# Mutating a minibinder against Clostridium nucleoside-triphosphatase THEP1

Target, THEP1: MKKIFFTGERGVGKSTLLKKIIKNVDCSIGGFIQEKEFIGETKKFKVNSLYNLEESYTIGVYDADKHELHSDMNMFNVISQDVLLKSLDNRELIVLDELGFMEEKAPLFKDTVFKILNSGKPVIGVLKECDGNFVQKIARREDVQVFKIDESNRDSMEDEIFKILQKNNVKLKKKL

Starting binder: MSDLILPPDDPDAEWEIVVLYDDGDIVPLFGTREKLSDEEVRELVRENHPEYADPEIDVIKVRR

The two are predicted to dock like this:
Amino acid sequence: MKKIFFTGERGVGKSTLLKKIIKNVDCSIGGFIQEKEFIGETKKFKVNSLYNLEESYTIGVYDADKHELHSDMNMFNVISQDVLLKSLDNRELIVLDELGFMEEKAPLFKDTVFKILNSGKPVIGVLKECDGNFVQKIARREDVQVFKIDESNRDSMEDEIFKILQKNNVKLKKKL
Amino acid sequence: MSDLILPPDDPDAEWEIVVLYDDGDIVPLFGTREKLSDEEVRELVRENHPEYADPEIDVIKVRR
Repeated sequence: MKKIFFTGERGVGKSTLLKKIIKNVDCSIGGFIQEKEFIGETKKFKVNSLYNLEESYTIGVYDADKHELHSDMNMFNVISQDVLLKSLDNRELIVLDELGFMEEKAPLFKDTVFKILNSGKPVIGVLKECDGNFVQKIARREDVQVFKIDESNRDSMEDEIFKILQKNNVKLKKKL
Repeated sequence: MSDLILPPDDPDAEWEIVVLYDDGDIVPLFGTREKLSDEEVRELVRENHPEYADPEIDVIKVRR
């Protein structure tokens, strides 16, 4: 079973493509999507649960006066328990958008991601384009397929991804 | 000054220097053991990542 990850430069539409794909699956969805909440000078980095759509977790807050981002490593432990493990137990498709560098010092979160990848469940997500050991270890897995998204292929990629999901027994809403 | 830079995932890196874009995207550049001043960060960026040397690009410190 292939696990699907997008990568590519910022602003090329990776998360837009992912959201479009998951809107068209006909199965239960777990995991998370990272979102940014920028209100005035306040910049928060959030994880929105796809297991419980009402739950959102702040994993970092930008302090503009100090030019510092303050990460919350304990929140990654909460996400591991309340989002990832529950999704693994109770959802058919697991979404991991985005895996990157903020979690590098969150070993429970990282271990839980590998538990999901080892589970045989279908996974679709976004990997940050970086040299981090965590991201590279995921990208090098034999069961992981990484698609680099750019402006030339972004509009045609959707059909290819749906074919892979169907081969992995993920039901789709799209008929004709 | 380049002796202050640590590779990605170095356990001695207490801080990571990153580019923060307006849409919230983050590009990691390098790690450091100590919190550097904004001037020290800008000098290291000019030396090691000249593509991000423009002062309009927001380069920030992340506590690891």

All structures and binding outcomes here are computed predictions, not experimental measurements.

## Round 1

The first mutations are D9T and G24R. Binder D9 hydrogen-bonds to target N133 and lies against the like-charged E104, while binder G24 grazes target K36, F38 and F45. Predicted binding is sharply reduced, and the starting design remains the incumbent. No reliable pose emerges, possibly because arginine needs more room than the glycine site offers.

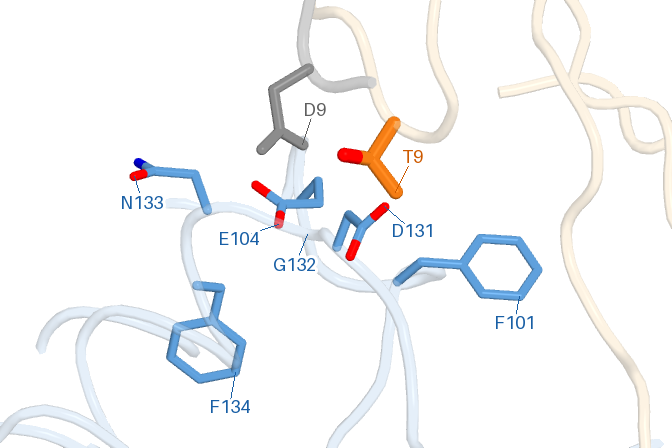
D9T near target E104 and N133, with the old side chain gray, the new one orange and target residues blue. Here and below, any dashes link polar atoms that lie close in one sampled model; some don't hold up in repeat predictions, and the text doesn't count them.

## Round 2

Y21L replaces a ring resting on target R10, and I26V shortens a side chain against target F45 and F101. The pair reduces predicted binding. Both residues keep their partners and contacts appear elsewhere, so the cause is unclear; smaller side chains may cover those partners less well.

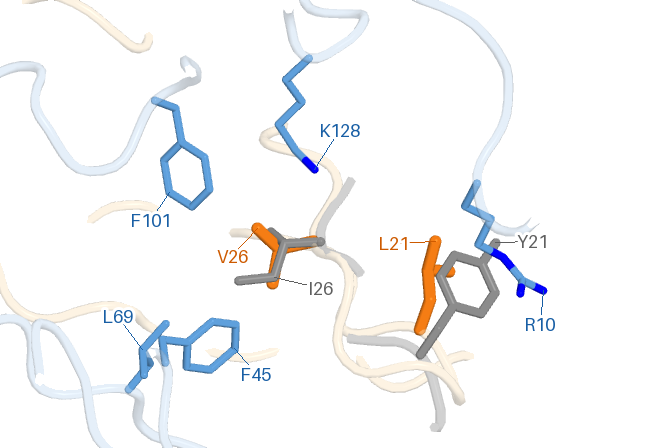
Y21L and I26V with target R10, F45 and F101.

## Round 3

I26V now accompanies P28T and K61E. Binder I26 and P28 touch target F101, while K61 pairs with the backbone of target H67 and L69 and lies against E68. Predicted binding is greatly reduced, with no dependable pose. Glutamate may repel target E68, compounding poorer packing on F101.

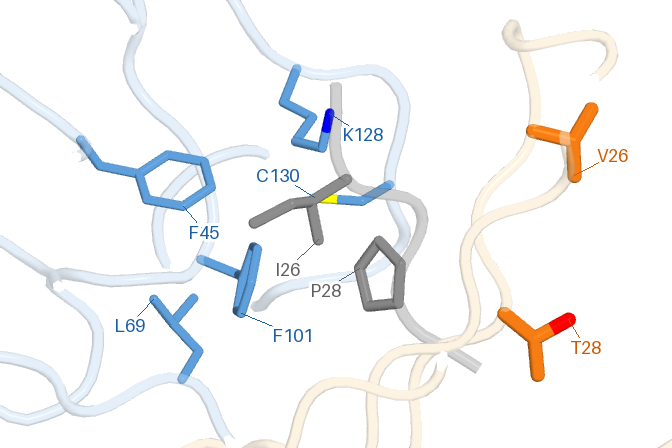
I26V and P28T, overlaid on the incumbent's pose, near target F45 and F101.

## Round 4

D25E lengthens an acid salt-bridged to target K128, and I26Y enlarges the residue against target F45 and F101. The result is reduced predicted binding. E25 adds a salt bridge to target K36 and Y26 reaches target M102 and K128, so the contacts do not explain the decline. Tyrosine may fit this hydrophobic patch less comfortably than isoleucine.

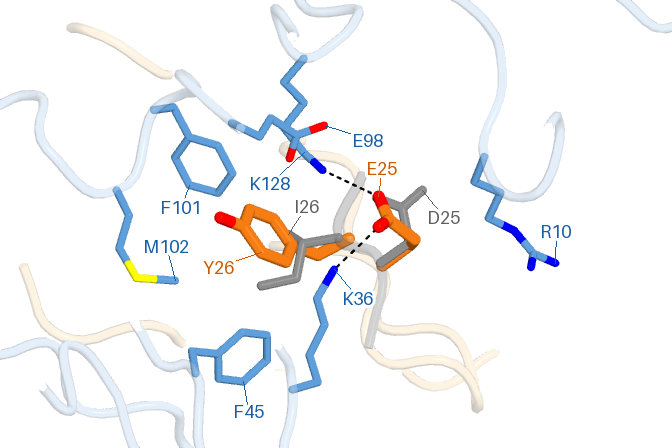
D25E and I26Y among target K36, F45, F101, M102 and K128.

## Round 5

L20Y alters a contact with target Y62, and D38T changes a helix residue hydrogen-bonded to target H67. Predicted binding is strongly reduced, and the binder cannot be placed reliably. Tyrosine could crowd its neighbors, or threonine could fail to keep the hydrogen bond.

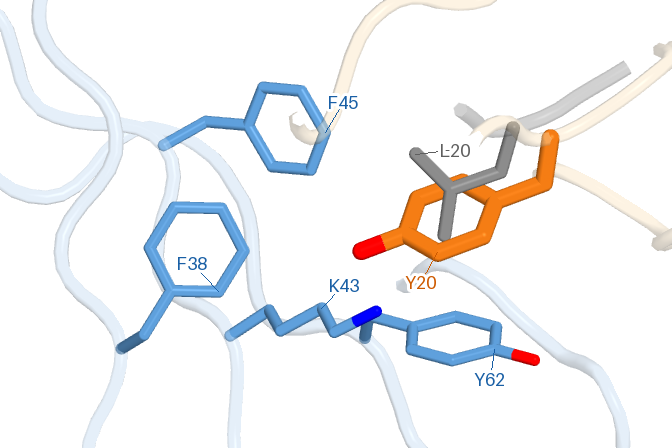
L20Y beside target F38, K43, F45 and Y62.

## Round 6

This round combines G24Q, I26F and V62M. Binder G24 skims target K36, F38 and F45, I26 meets target F45 and F101, and V62 rests on target L69. Together they greatly reduce predicted binding, leaving the pose uncertain. All three add bulk, which suggests overcrowding.

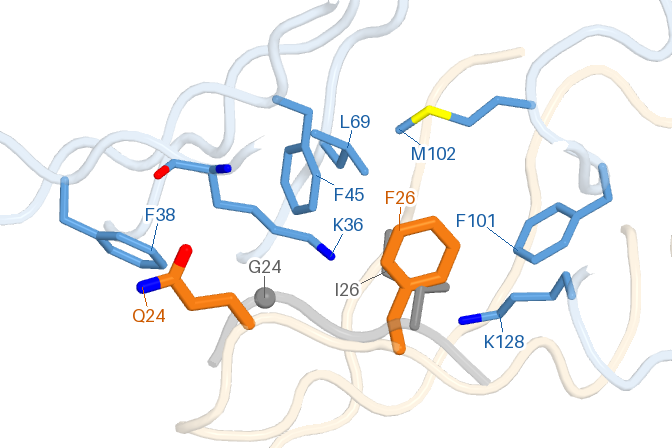
G24Q and I26F with target K36, F38, F45 and F101.

## Round 7

P28F and K35F replace a proline on target F101 and a lysine salt-bridged to target E68. Predicted binding is reduced. The binder shifts: F28 only brushes target F101, F35 has no stable partner, and binder A13, W15 and E16 lose contacts. Losing the salt bridge or the compact proline may unseat it.

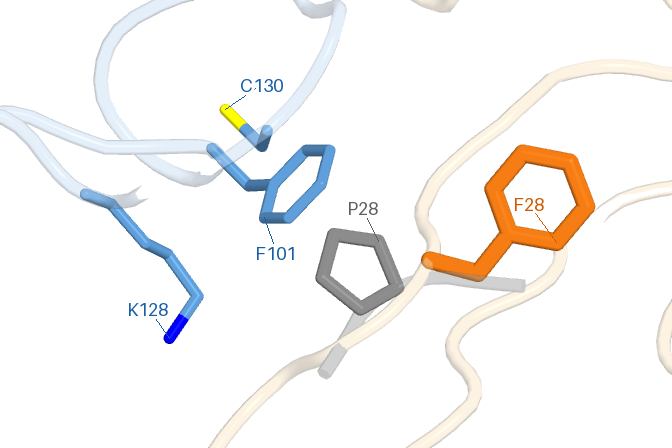
P28F near target F101, K128 and C130.

## Round 8

D38E extends the acid hydrogen-bonded to target H67, and R64Q neutralizes a side chain lying against target K105. Predicted binding is improved, making this variant the incumbent. E38 keeps the hydrogen bond and also leans on H67, while Q64 stays against K105. Binder D58 gains a hydrogen bond to target H67, and R63 extends the backbone pairing to target S71. Longer reach at 38 or less charge repulsion at 64 could be responsible.

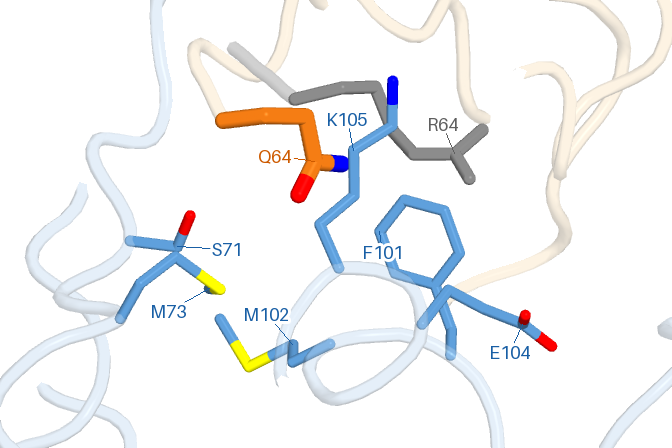
R64Q with target S71, F101 and K105.

## Round 9

A13Q changes a loop residue whose backbone hydrogen-bonds to target K105, and Y21D removes the ring on target R10. Predicted binding is sharply reduced, without a credible pose. Although aspartate complements arginine's charge, it may be a poor substitute for a broad aromatic face.

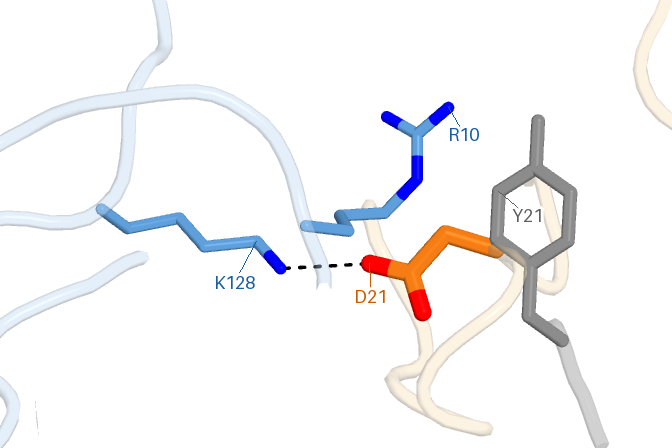
Y21D beside target R10 and K128.

## Round 10

Y21D, at the contact with target R10, is now paired with V62A, which trims a side chain on target L69. Again predicted binding is greatly reduced and the pose is unresolved. The shared Y21D is the likelier cause, though neither round isolates it.

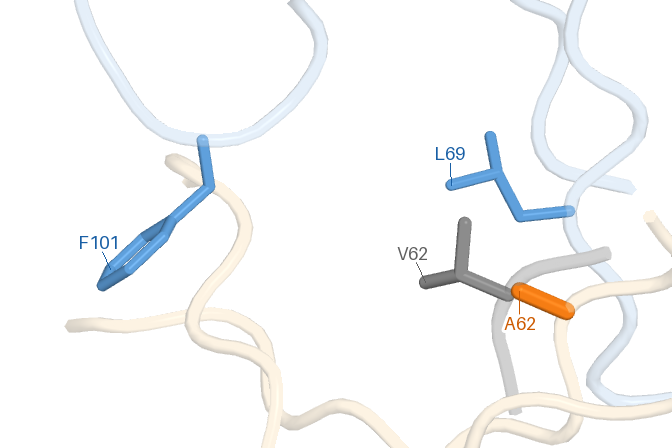
V62A next to target L69 and F101.

## Round 11

Y21K puts a positive charge where tyrosine meets target R10. R63L changes a residue that touches target H70 and pairs with the backbone of L69 and S71. These mutations reduce predicted binding. L63 preserves the pairing, but K21 makes no lasting contact, and binder W15 and K35 release target E68. Loss of the ring is again a plausible cause, perhaps worsened by repulsion from R10.

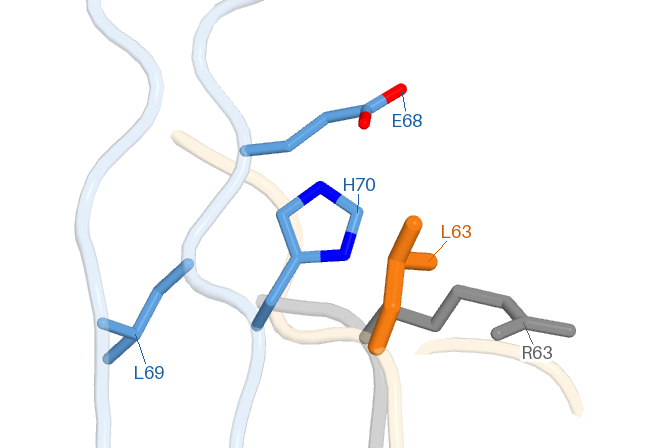
R63L alongside target E68, L69 and H70.

## Round 12

The mutations are D10Q, P28D and I60M. Binder D10 hydrogen-bonds through its backbone to target K105, P28 touches target F101, and I60 lies on target Y62 and H67. Predicted binding is strongly reduced. M60 adds target E68 to its partners, but Q10 disengages, D28 scarcely reaches F101, and binder A13 and W15 lose contacts. A carboxylate probably suits the F101 ring less than proline does.

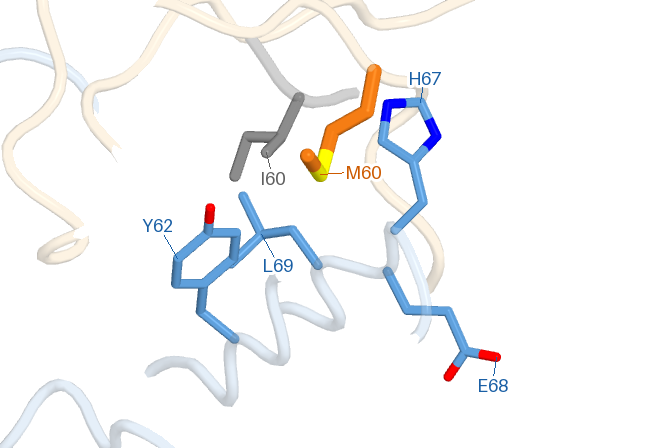
I60M with target Y62, H67 and E68.

## Round 13

E14K and E16N remove two acids from the binder's first strand, where E14 has no regular partner and E16 lies on target F101. With predicted binding improved, both carry forward. K14 stays free and N16 still touches F101, while binder P8, D9 and Q64 gain contacts with target K105, E104 and F101, respectively. Less negative charge may help the binder settle near the acidic E104.

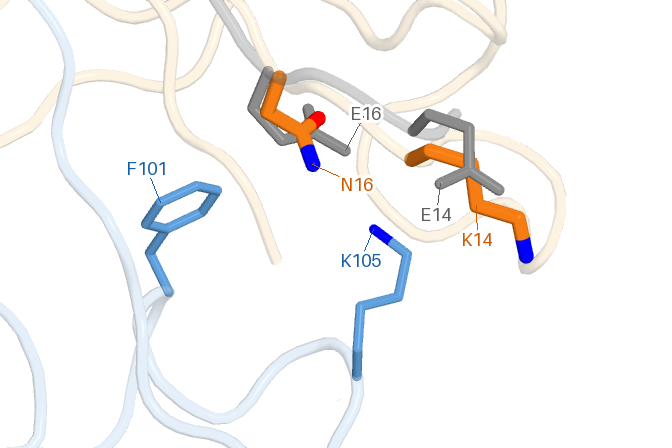
E14K and E16N near target F101 and K105.

## Round 14

L20V shortens the residue on target Y62, and K61N changes one paired with the backbone of target H67 and L69. Predicted binding is greatly reduced, and no trustworthy pose results. Valine may fall short of Y62, and asparagine, a weak strand former, may loosen the pairing.

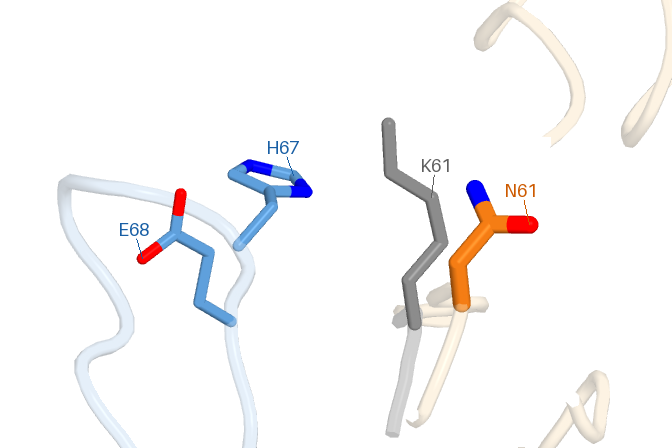
K61N beside target H67 and E68.

## Round 15

D23Y replaces an acid salt-bridged to target R10, and G24V adds a side chain where glycine skims target K36, F38 and F45. The pair sharply reduces predicted binding, leaving no reliable placement. Tyrosine cannot form the salt bridge, and the recurring decline with larger residues at 24 suggests that space there is tight.

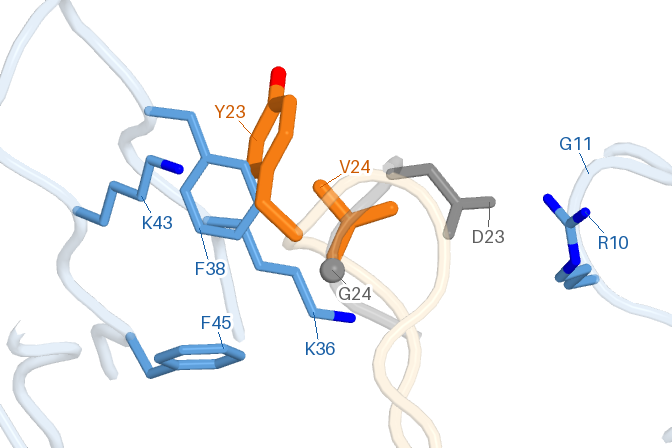
D23Y and G24V, overlaid on the incumbent's pose, near target R10, K36, F38 and F45.

## Round 16

N16D puts an acid back against target F101, and K61N revisits the backbone pairing with target H67 and L69. Predicted binding is reduced. D16 only grazes target F101 and K105, N61 pairs with L69 alone, and binder D9, E38 and V62 lose some packing. The restored charge or a less stable strand could underlie this loosening.

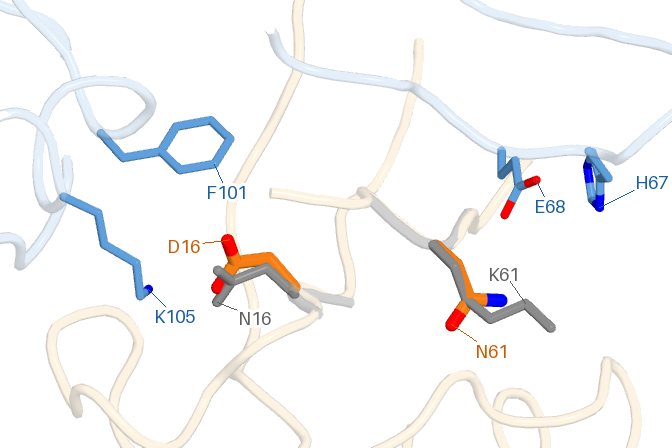
N16D and K61N with target H67, E68, F101 and K105.

## Round 17

This round combines D9A, V62A and Q64F. Binder D9 sits against target E104 and hydrogen-bonds to N133, V62 touches target L69 and F101, and Q64 hydrogen-bonds to target F101 and K105. Predicted binding is improved, and the variant becomes the incumbent.

A9 touches target E104 without the charge conflict, A62 keeps only target L69, and F64 nestles among target L69, S71, F101 and M102. Binder W15 gains target H70, while P8, N16 and K61 each give up a contact. Burial of the new ring, perhaps in room left by alanine at 62, and relief of repulsion at 9 may outweigh these losses.

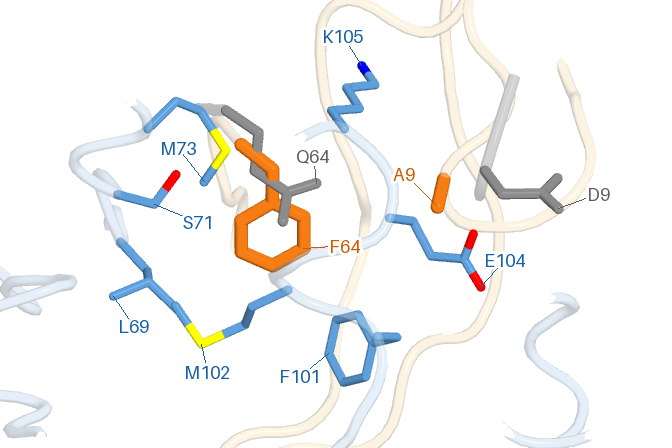
D9A and Q64F among target L69, S71, F101, M102 and E104.

## The final design

The round 17 variant is the best overall. It carries D9A, E14K, E16N, D38E, V62A and R64F (by way of Q64), and its predicted binding is greatly improved over the start.

Final binder: MSDLILPPADPDAKWNIVVLYDDGDIVPLFGTREKLSEEEVRELVRENHPEYADPEIDVIKARF

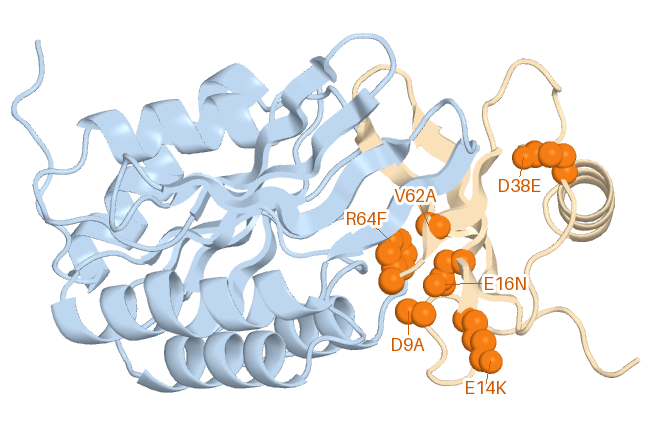
The final complex, with the target pale blue, the binder pale orange and side chains that differ from the start as orange spheres.

## What the target wants from a binder

Because no mutation is tested alone, preferences at single positions are inferences. The predictions favor a binder strand whose backbone at 61 and 63 pairs with target L69 and S71, supported by binder E38 on target H67 and binder K35 salt-bridged to target E68. Around target F101 they favor nonpolar side chains: V18, I26, P28 and an aromatic residue at 64, with alanine tolerated at 62 in that setting. The basic target residues R10 and K128 are best met by tyrosine at binder 21 and aspartates at 23 and 25. Removing acids from binder 9, 14 and 16 accompanies improved predicted binding.

The predictions argue against adding a side chain at binder G24, resizing L20 or I26, or replacing Y21, P28 or K61. Extra contacts alone do not ensure a gain: a new aromatic ring accompanies improvement at binder 64, but decline at 20, 23, 26, 28 and 35.